# Tuning a minibinder against a Pseudomonas DUF3010 protein

The starting design is a 75-residue helical minibinder, and its target is a DUF3010 family protein from Pseudomonas.

Target sequence: MITCGIELKGSEALLALASLDAGQPVHVATAIKKIGIEDDEDAGQVREFAAKVQAFVSEHGVTHVAIKKRSKKGDFAGGPVTFKLEGLLQLLQGCEVQLVSPQTITAQGKKHDFTPPAGLNKYQHEAWKSACAGMVVRR

Starting design: HPNYPGVTEAQYRELEREAPIYVEAFQRELREFGITDPVDIEGQLSNVAQFLEDRLPDAQAAAAADLVRERYAQQ

All structures and binding effects here are computed predictions rather than laboratory measurements.

The binder's first helix lies along the target loop from Lys73 to Phe76, and its Ala25, Glu29, Val48 and Phe51 gather around that Phe76 ring. Helix 2 also reaches target Glu7, Lys68, Arg70 and Pro102, while helix 3 forms a salt bridge with target Lys9.

## 1. Position 48

Problem: Binder Val48 rests against target Phe76. Would tyrosine in place of Val48 improve the design?

Solution: No, the prediction is a setback. No reliable pose emerges, though tyrosine may be too large to fit beside the target's ring.

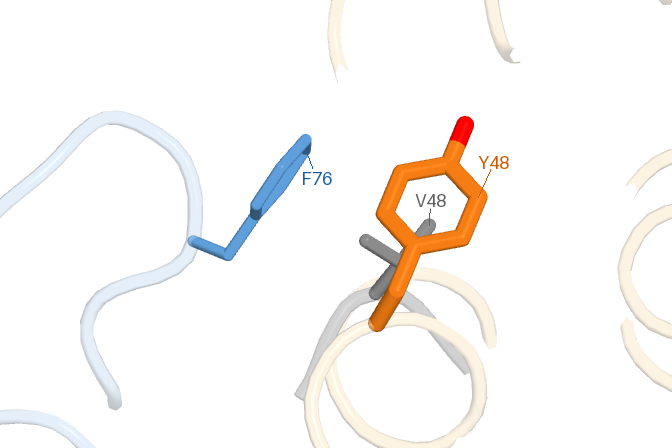
Tyrosine (orange) in place of Val48 (gray), with target Phe76 (blue). Here and below, any dashes link polar atoms that lie close in one sampled model; only those that persist from model to model count as bonds in the text.

## 2. Positions 25 and 29

Problem: Binder Ala25 and Glu29 both touch target Phe76, and the glutamate hydrogen-bonds to target Asp75's backbone. Would glycine in place of Ala25 and lysine in place of Glu29 loosen the grip?

Solution: Yes, the predicted grip loosens. The pose is uncertain. Glycine may destabilize helix 1, or lysine may forfeit the backbone bond.

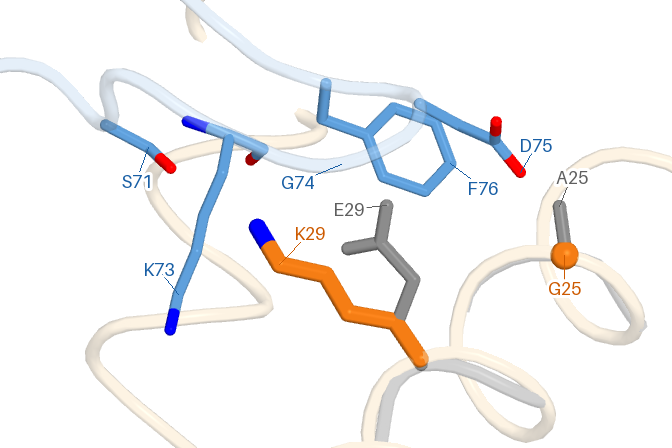
Gly25 and Lys29 laid onto the earlier pose, beside target Lys73 to Phe76.

## 3. Position 46

Problem: Binder Ser46 hydrogen-bonds to target Lys68 and touches target Pro102. Does valine in place of Ser46 send binding up, down or leave it flat?

Solution: Down, by prediction. There is no dependable pose to inspect, but valine is bulkier and has no hydroxyl to offer the lysine.

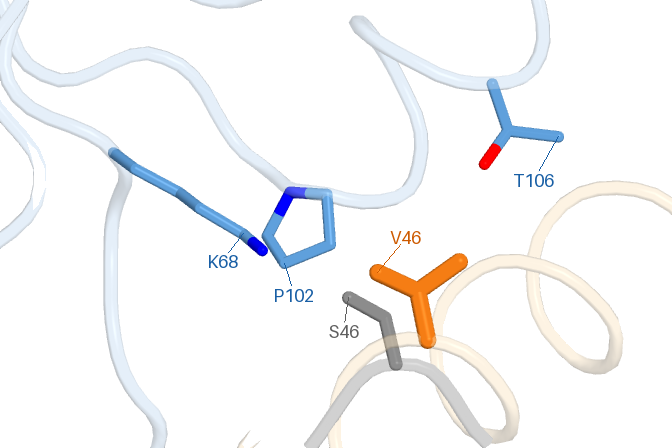
Valine in place of Ser46, with target Lys68, Pro102 and Thr106.

## 4. Position 51

Problem: Binder Phe51, on helix 2, leans on target Phe76. Where does tryptophan in place of Phe51 belong: stronger binder, weaker binder or no change?

Solution: A much stronger predicted binder, and now the working design. Tryptophan keeps the aromatic contact and hydrogen-bonds to target Asp75's backbone. Its ring NH, which phenylalanine lacks, probably explains the gain.

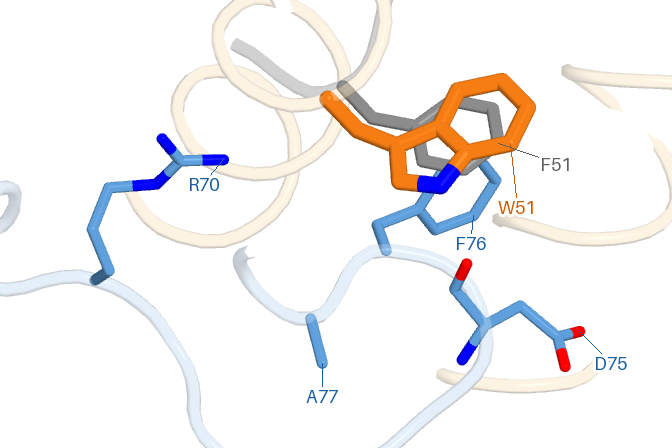
Tryptophan in place of Phe51, with target Arg70, Asp75 and Phe76.

## 5. Position 50

Problem: Binder Gln50 now lies against target Lys68 and Arg70. Would skipping serine in place of Gln50 mean missing a better binder?

Solution: Yes, it is predicted to bind better, and it joins the working design. Serine retains only the contact with target Arg70, so the benefit may come from less crowding.

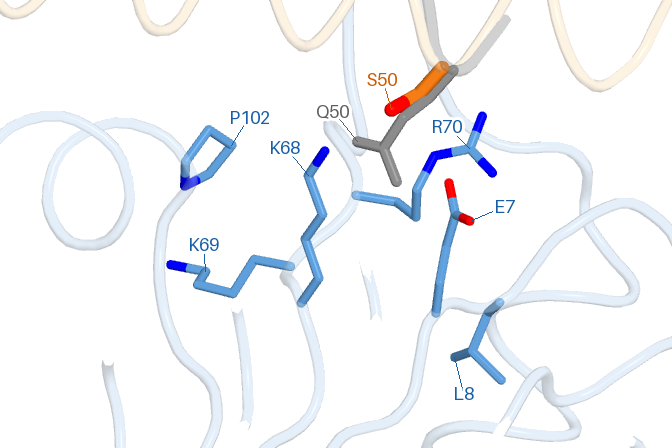
Serine in place of Gln50, with target Glu7, Lys68 and Arg70.

## 6. Positions 46 and 51

Problem: Binder Ser46 bonds to target Lys68, and binder Trp51 to target Asp75's backbone. Would methionine in place of Ser46 and tyrosine in place of Trp51 improve the working design?

Solution: No, a large predicted setback. The new residues still touch target Pro102 and Phe76, respectively, but the hydrogen bonds vanish. Either loss could be responsible.

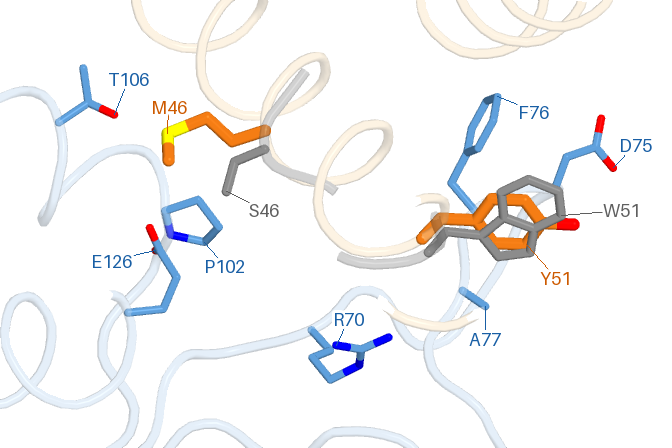
The Met46 and Tyr51 changes, with target Asp75, Phe76 and Pro102.

## 7. Position 54

Problem: Binder Asp54 forms a salt bridge with target Arg70 and a hydrogen bond with target Gly10's backbone. Would serine in place of Asp54 cost grip?

Solution: Yes, the modelled grip loosens sharply. Serine loses those links and merely grazes target Lys9. The carboxylate probably anchors helix 2, since other contacts along it also disappear.

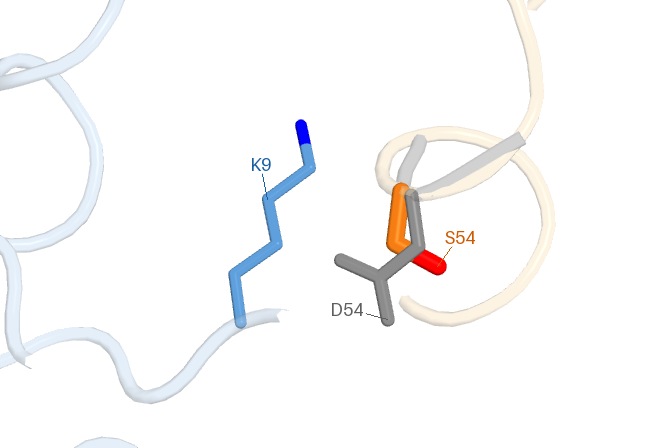
Serine in place of Asp54 near target Lys9, with the old binder laid onto the new pose.

## 8. Positions 25 and 53

Problem: Binder Ala25 touches target Phe76, while binder Glu53 meets target Lys9 near the like-charged target Glu7. With isoleucine in place of Ala25 and arginine in place of Glu53, is binding up, down or flat?

Solution: Up, in the prediction, and both changes carry forward. Arginine makes a salt bridge with target Glu7, isoleucine adds contact with target Asp75, and binder Asp40 gains a hydrogen bond to target Gln103. Turning repulsion into attraction plausibly helps, though neither change is tested alone.

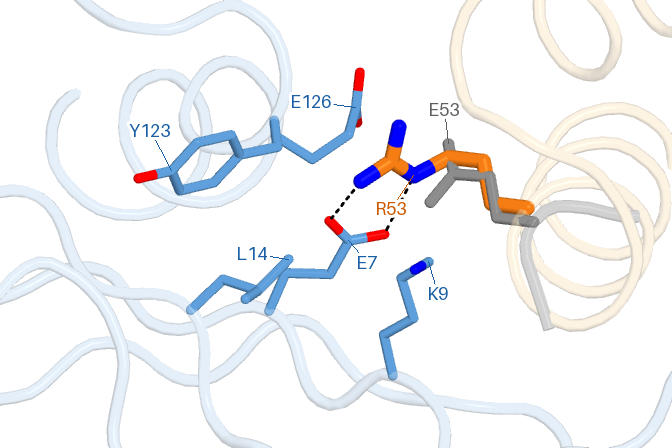
Arginine in place of Glu53, with target Glu7 and Lys9.

## 9. Positions 25 and 44

Problem: Binder Ile25 contacts target Asp75 and Phe76, and binder Gln44 just brushes that ring. Do tyrosine in place of Ile25 and lysine in place of Gln44 make a stronger, weaker or unchanged binder?

Solution: A weaker predicted binder. Tyrosine keeps only target Phe76, and lysine finds no lasting partner. Binder Glu29 loses touch with the ring, perhaps crowded out by tyrosine.

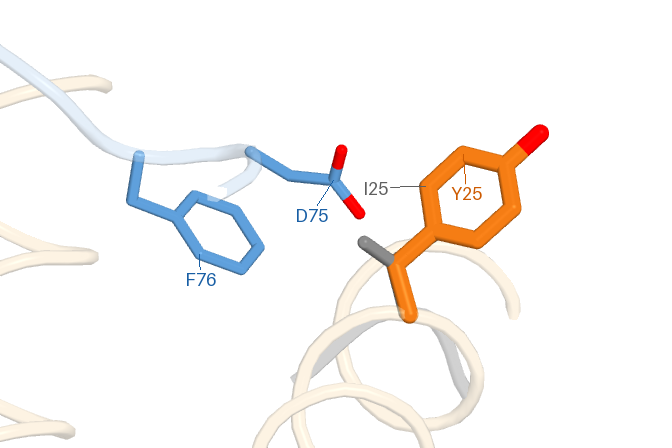
Tyrosine in place of Ile25, with target Asp75 and Phe76.

## 10. Positions 33 and 48

Problem: Binder Phe33 covers target Lys73 and Gly74, and binder Val48 meets target Phe76. Would passing over aspartate in place of Phe33 with tyrosine in place of Val48 sacrifice a better binder?

Solution: No, predicted binding falls steeply. No trustworthy pose results, but lost loop packing may compound a poor fit for tyrosine.

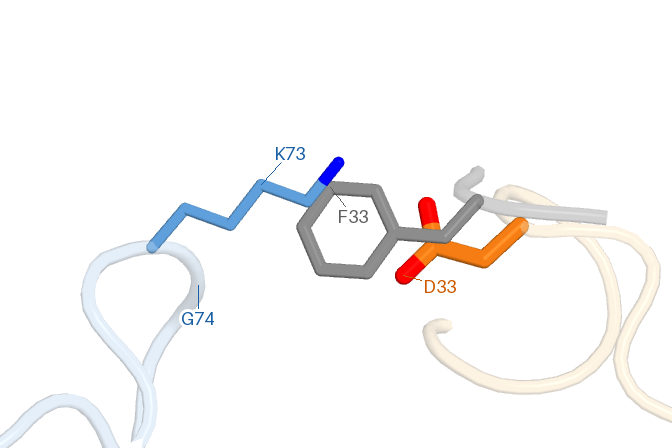
Aspartate in place of Phe33, with target Lys73 and Gly74.

## 11. Position 29

Problem: Binder Glu29 touches target Gly74 and Phe76 and bonds to target Asp75's backbone, close to that residue's negative charge. Would threonine in place of Glu29 be an improvement?

Solution: No, a major computed setback. Threonine only skims the loop and loses the backbone bond, which apparently matters more than relieving the repulsion.

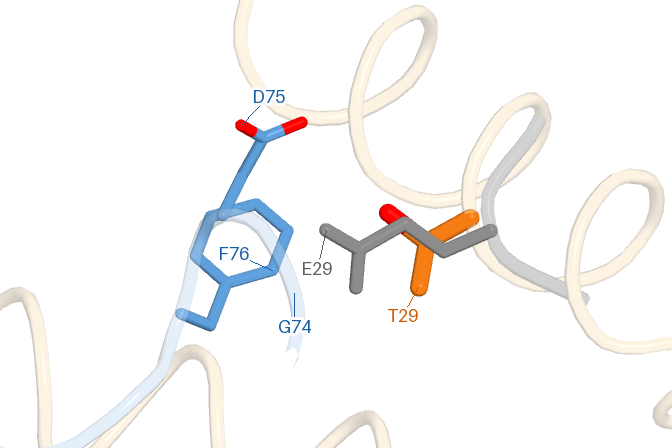
Threonine in place of Glu29, with target Gly74, Asp75 and Phe76.

## 12. Position 50

Problem: Binder Ser50 sits against target Arg70. Would tyrosine in place of Ser50 weaken the hold?

Solution: Yes, the predicted hold is far weaker. Yet tyrosine adds contacts with target Glu7 and Lys68 and bonds to target Leu8's backbone. Its bulk may shift helix 2: binder Arg53 nears the like-charged target Lys9, and binder Asp40 releases target Gln103.

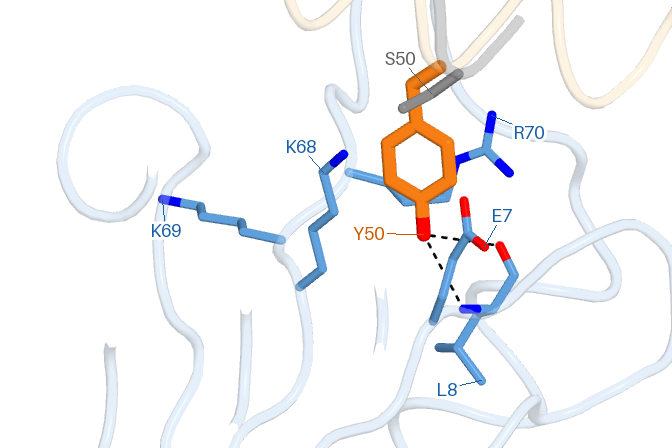
Tyrosine in place of Ser50, with target Glu7, Leu8, Lys68 and Arg70.

## 13. Position 46

Problem: In the working design, binder Ser46 rests on target Pro102. Up, down or flat: what does threonine in place of Ser46 do to binding?

Solution: Far down, by prediction. The proline contact survives, but binder Asp40 loses its bond and binder Arg53 approaches target Lys9. Since threonine keeps a hydroxyl, size is the likelier problem, as it may be for valine and methionine.

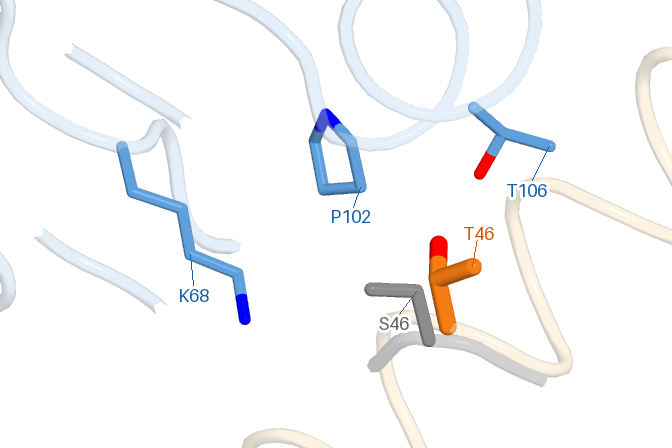
Threonine in place of Ser46, with target Lys68, Pro102 and Thr106.

## 14. Positions 26 and 43

Problem: Binder Phe26 contacts target Phe76, and binder Gly43 grazes target Pro102 and Gln103. Is a candidate with lysine in place of Phe26 and methionine in place of Gly43 stronger, weaker or unchanged?

Solution: Much weaker, as modelled, with no reliable pose. Lysine removes an aromatic partner for the target's ring, and methionine may need room that glycine does not.

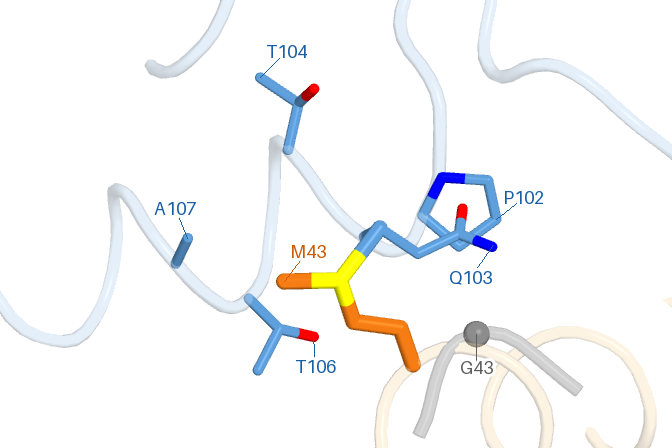
Methionine in place of Gly43, with target Pro102, Gln103 and Thr106.

## 15. Positions 29 and 44

Problem: Binder Glu29 holds target Gly74 through Phe76, and binder Gln44 lightly touches that last residue. Would omitting aspartate in place of Glu29 with lysine in place of Gln44 mean missing a better binder?

Solution: No, expected binding declines. The shorter acid keeps the backbone bond but loses target Phe76, while lysine only brushes target Ser71. Both candidates carrying Lys44 fare worse, although neither isolates it.

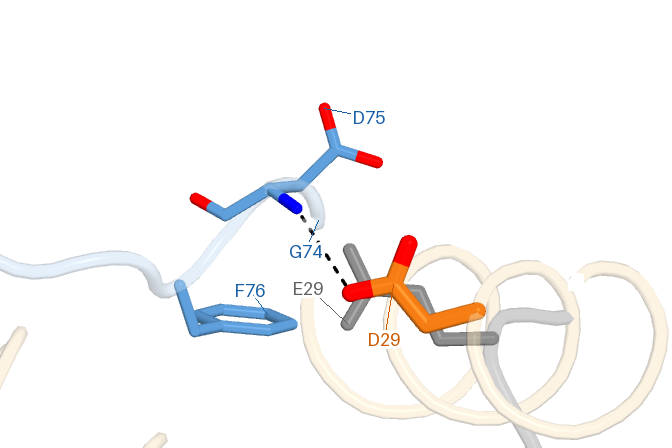
Aspartate in place of Glu29, with target Gly74, Asp75 and Phe76.

## 16. Positions 40, 47 and 48

Problem: Binder Asp40, Asn47 and Val48 meet target Gln103, Ser71 and Phe76, respectively. Would histidine in place of Asp40, serine in place of Asn47 and phenylalanine in place of Val48 improve the working design?

Solution: No, a large predicted setback. The pose is too uncertain to explain it, though an aromatic at binder position 48 again accompanies a loss.

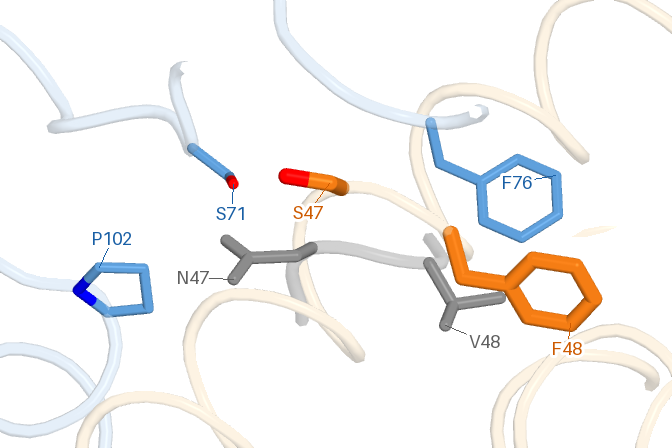
The Ser47 and Phe48 changes, with target Ser71, Phe76 and Pro102.

## 17. Positions 29 and 33

Problem: Binder Glu29 bonds to target Asp75's backbone, and binder Phe33 lies over target Lys73 and Gly74. Would phenylalanine in place of Glu29 and aspartate in place of Phe33 loosen the grip?

Solution: Yes, the computed grip loosens greatly. The new ring covers target Lys73 and Gly74, and aspartate forms a salt bridge with that lysine. These gains apparently cannot replace the lost backbone bond and original packing.

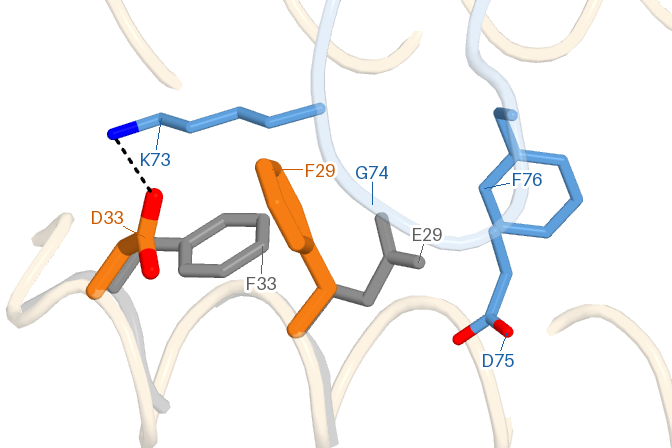
The Phe29 and Asp33 changes, with target Lys73 to Phe76.

## 18. Positions 25, 29 and 62

Problem: Binder Ile25 and Glu29 both engage target Asp75 and Phe76, while binder Ala62, on helix 3, has no consistent partner. With alanine in place of Ile25, aspartate in place of Glu29 and glutamate in place of Ala62, is binding up, down or flat?

Solution: Up, by prediction, and all three enter the working design. Alanine keeps isoleucine's partners, aspartate preserves the backbone bond, and glutamate forms a salt bridge with target Lys122. That bridge is a plausible contributor, but its effect is not isolated.

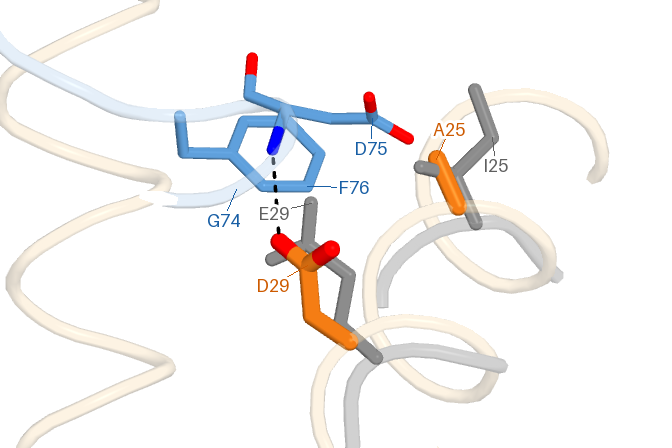
The Ala25 and Asp29 changes, with target Gly74, Asp75 and Phe76.

## 19. Positions 29, 33 and 48

Problem: Binder Asp29, Phe33 and Val48 together hold target Lys73 through Phe76. Would discarding a candidate with lysine in place of Asp29, serine in place of Phe33 and tyrosine in place of Val48 forfeit a better binder?

Solution: No, predicted binding drops sharply, and no dependable pose emerges. A lost backbone bond, lost aromatic packing and crowding could each contribute.

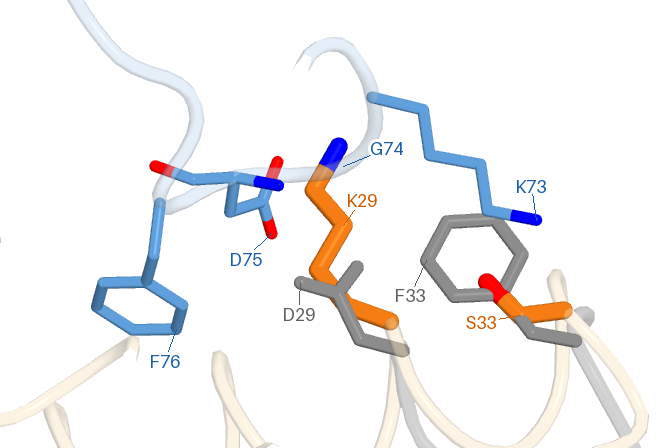
Lys29 and Ser33 laid onto the earlier pose, beside target Lys73 to Phe76.

## What this target wants

The best design is candidate 18, predicted to bind far better than the start. It differs by Asp29, Ser50, Trp51, Arg53 and Glu62.

Final design: HPNYPGVTEAQYRELEREAPIYVEAFQRDLREFGITDPVDIEGQLSNVASWLRDRLPDAQAEAAADLVRERYAQQ

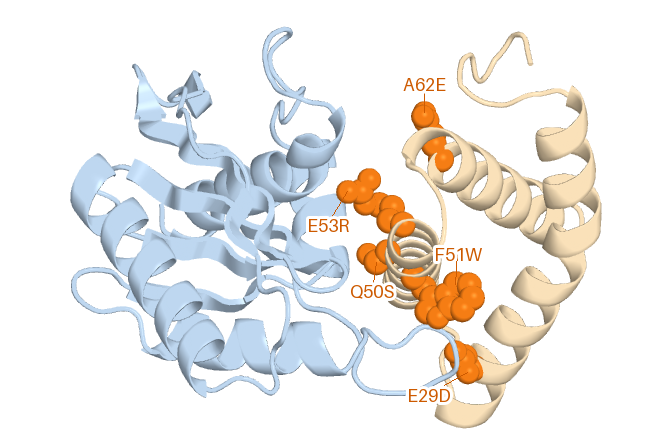
The final complex, with the target pale blue, the binder pale orange and side chains that differ from the start as orange spheres.

The predictions favor a binder that surrounds target Phe76 and hydrogen-bonds to the neighboring backbone. On the binder, that means tryptophan at 51, an acid at 29, phenylalanines at 26 and 33, valine at 48, and alanine or isoleucine at 25.

They also favor small residues along helix 2, particularly serines at 46 and 50, with complementary charges beyond them. Binder Asp54 pairs with target Arg70, binder Arg53 with target Glu7, and binder Glu62 with target Lys122, though only the first is tested by a single change.

The predictions argue against aromatics at binder position 48, extra bulk at 46 or 50, and removing the acids at 29 or 54. Added contacts are not enough: at position 50, tyrosine touches more of the target than serine does and is predicted to bind far worse.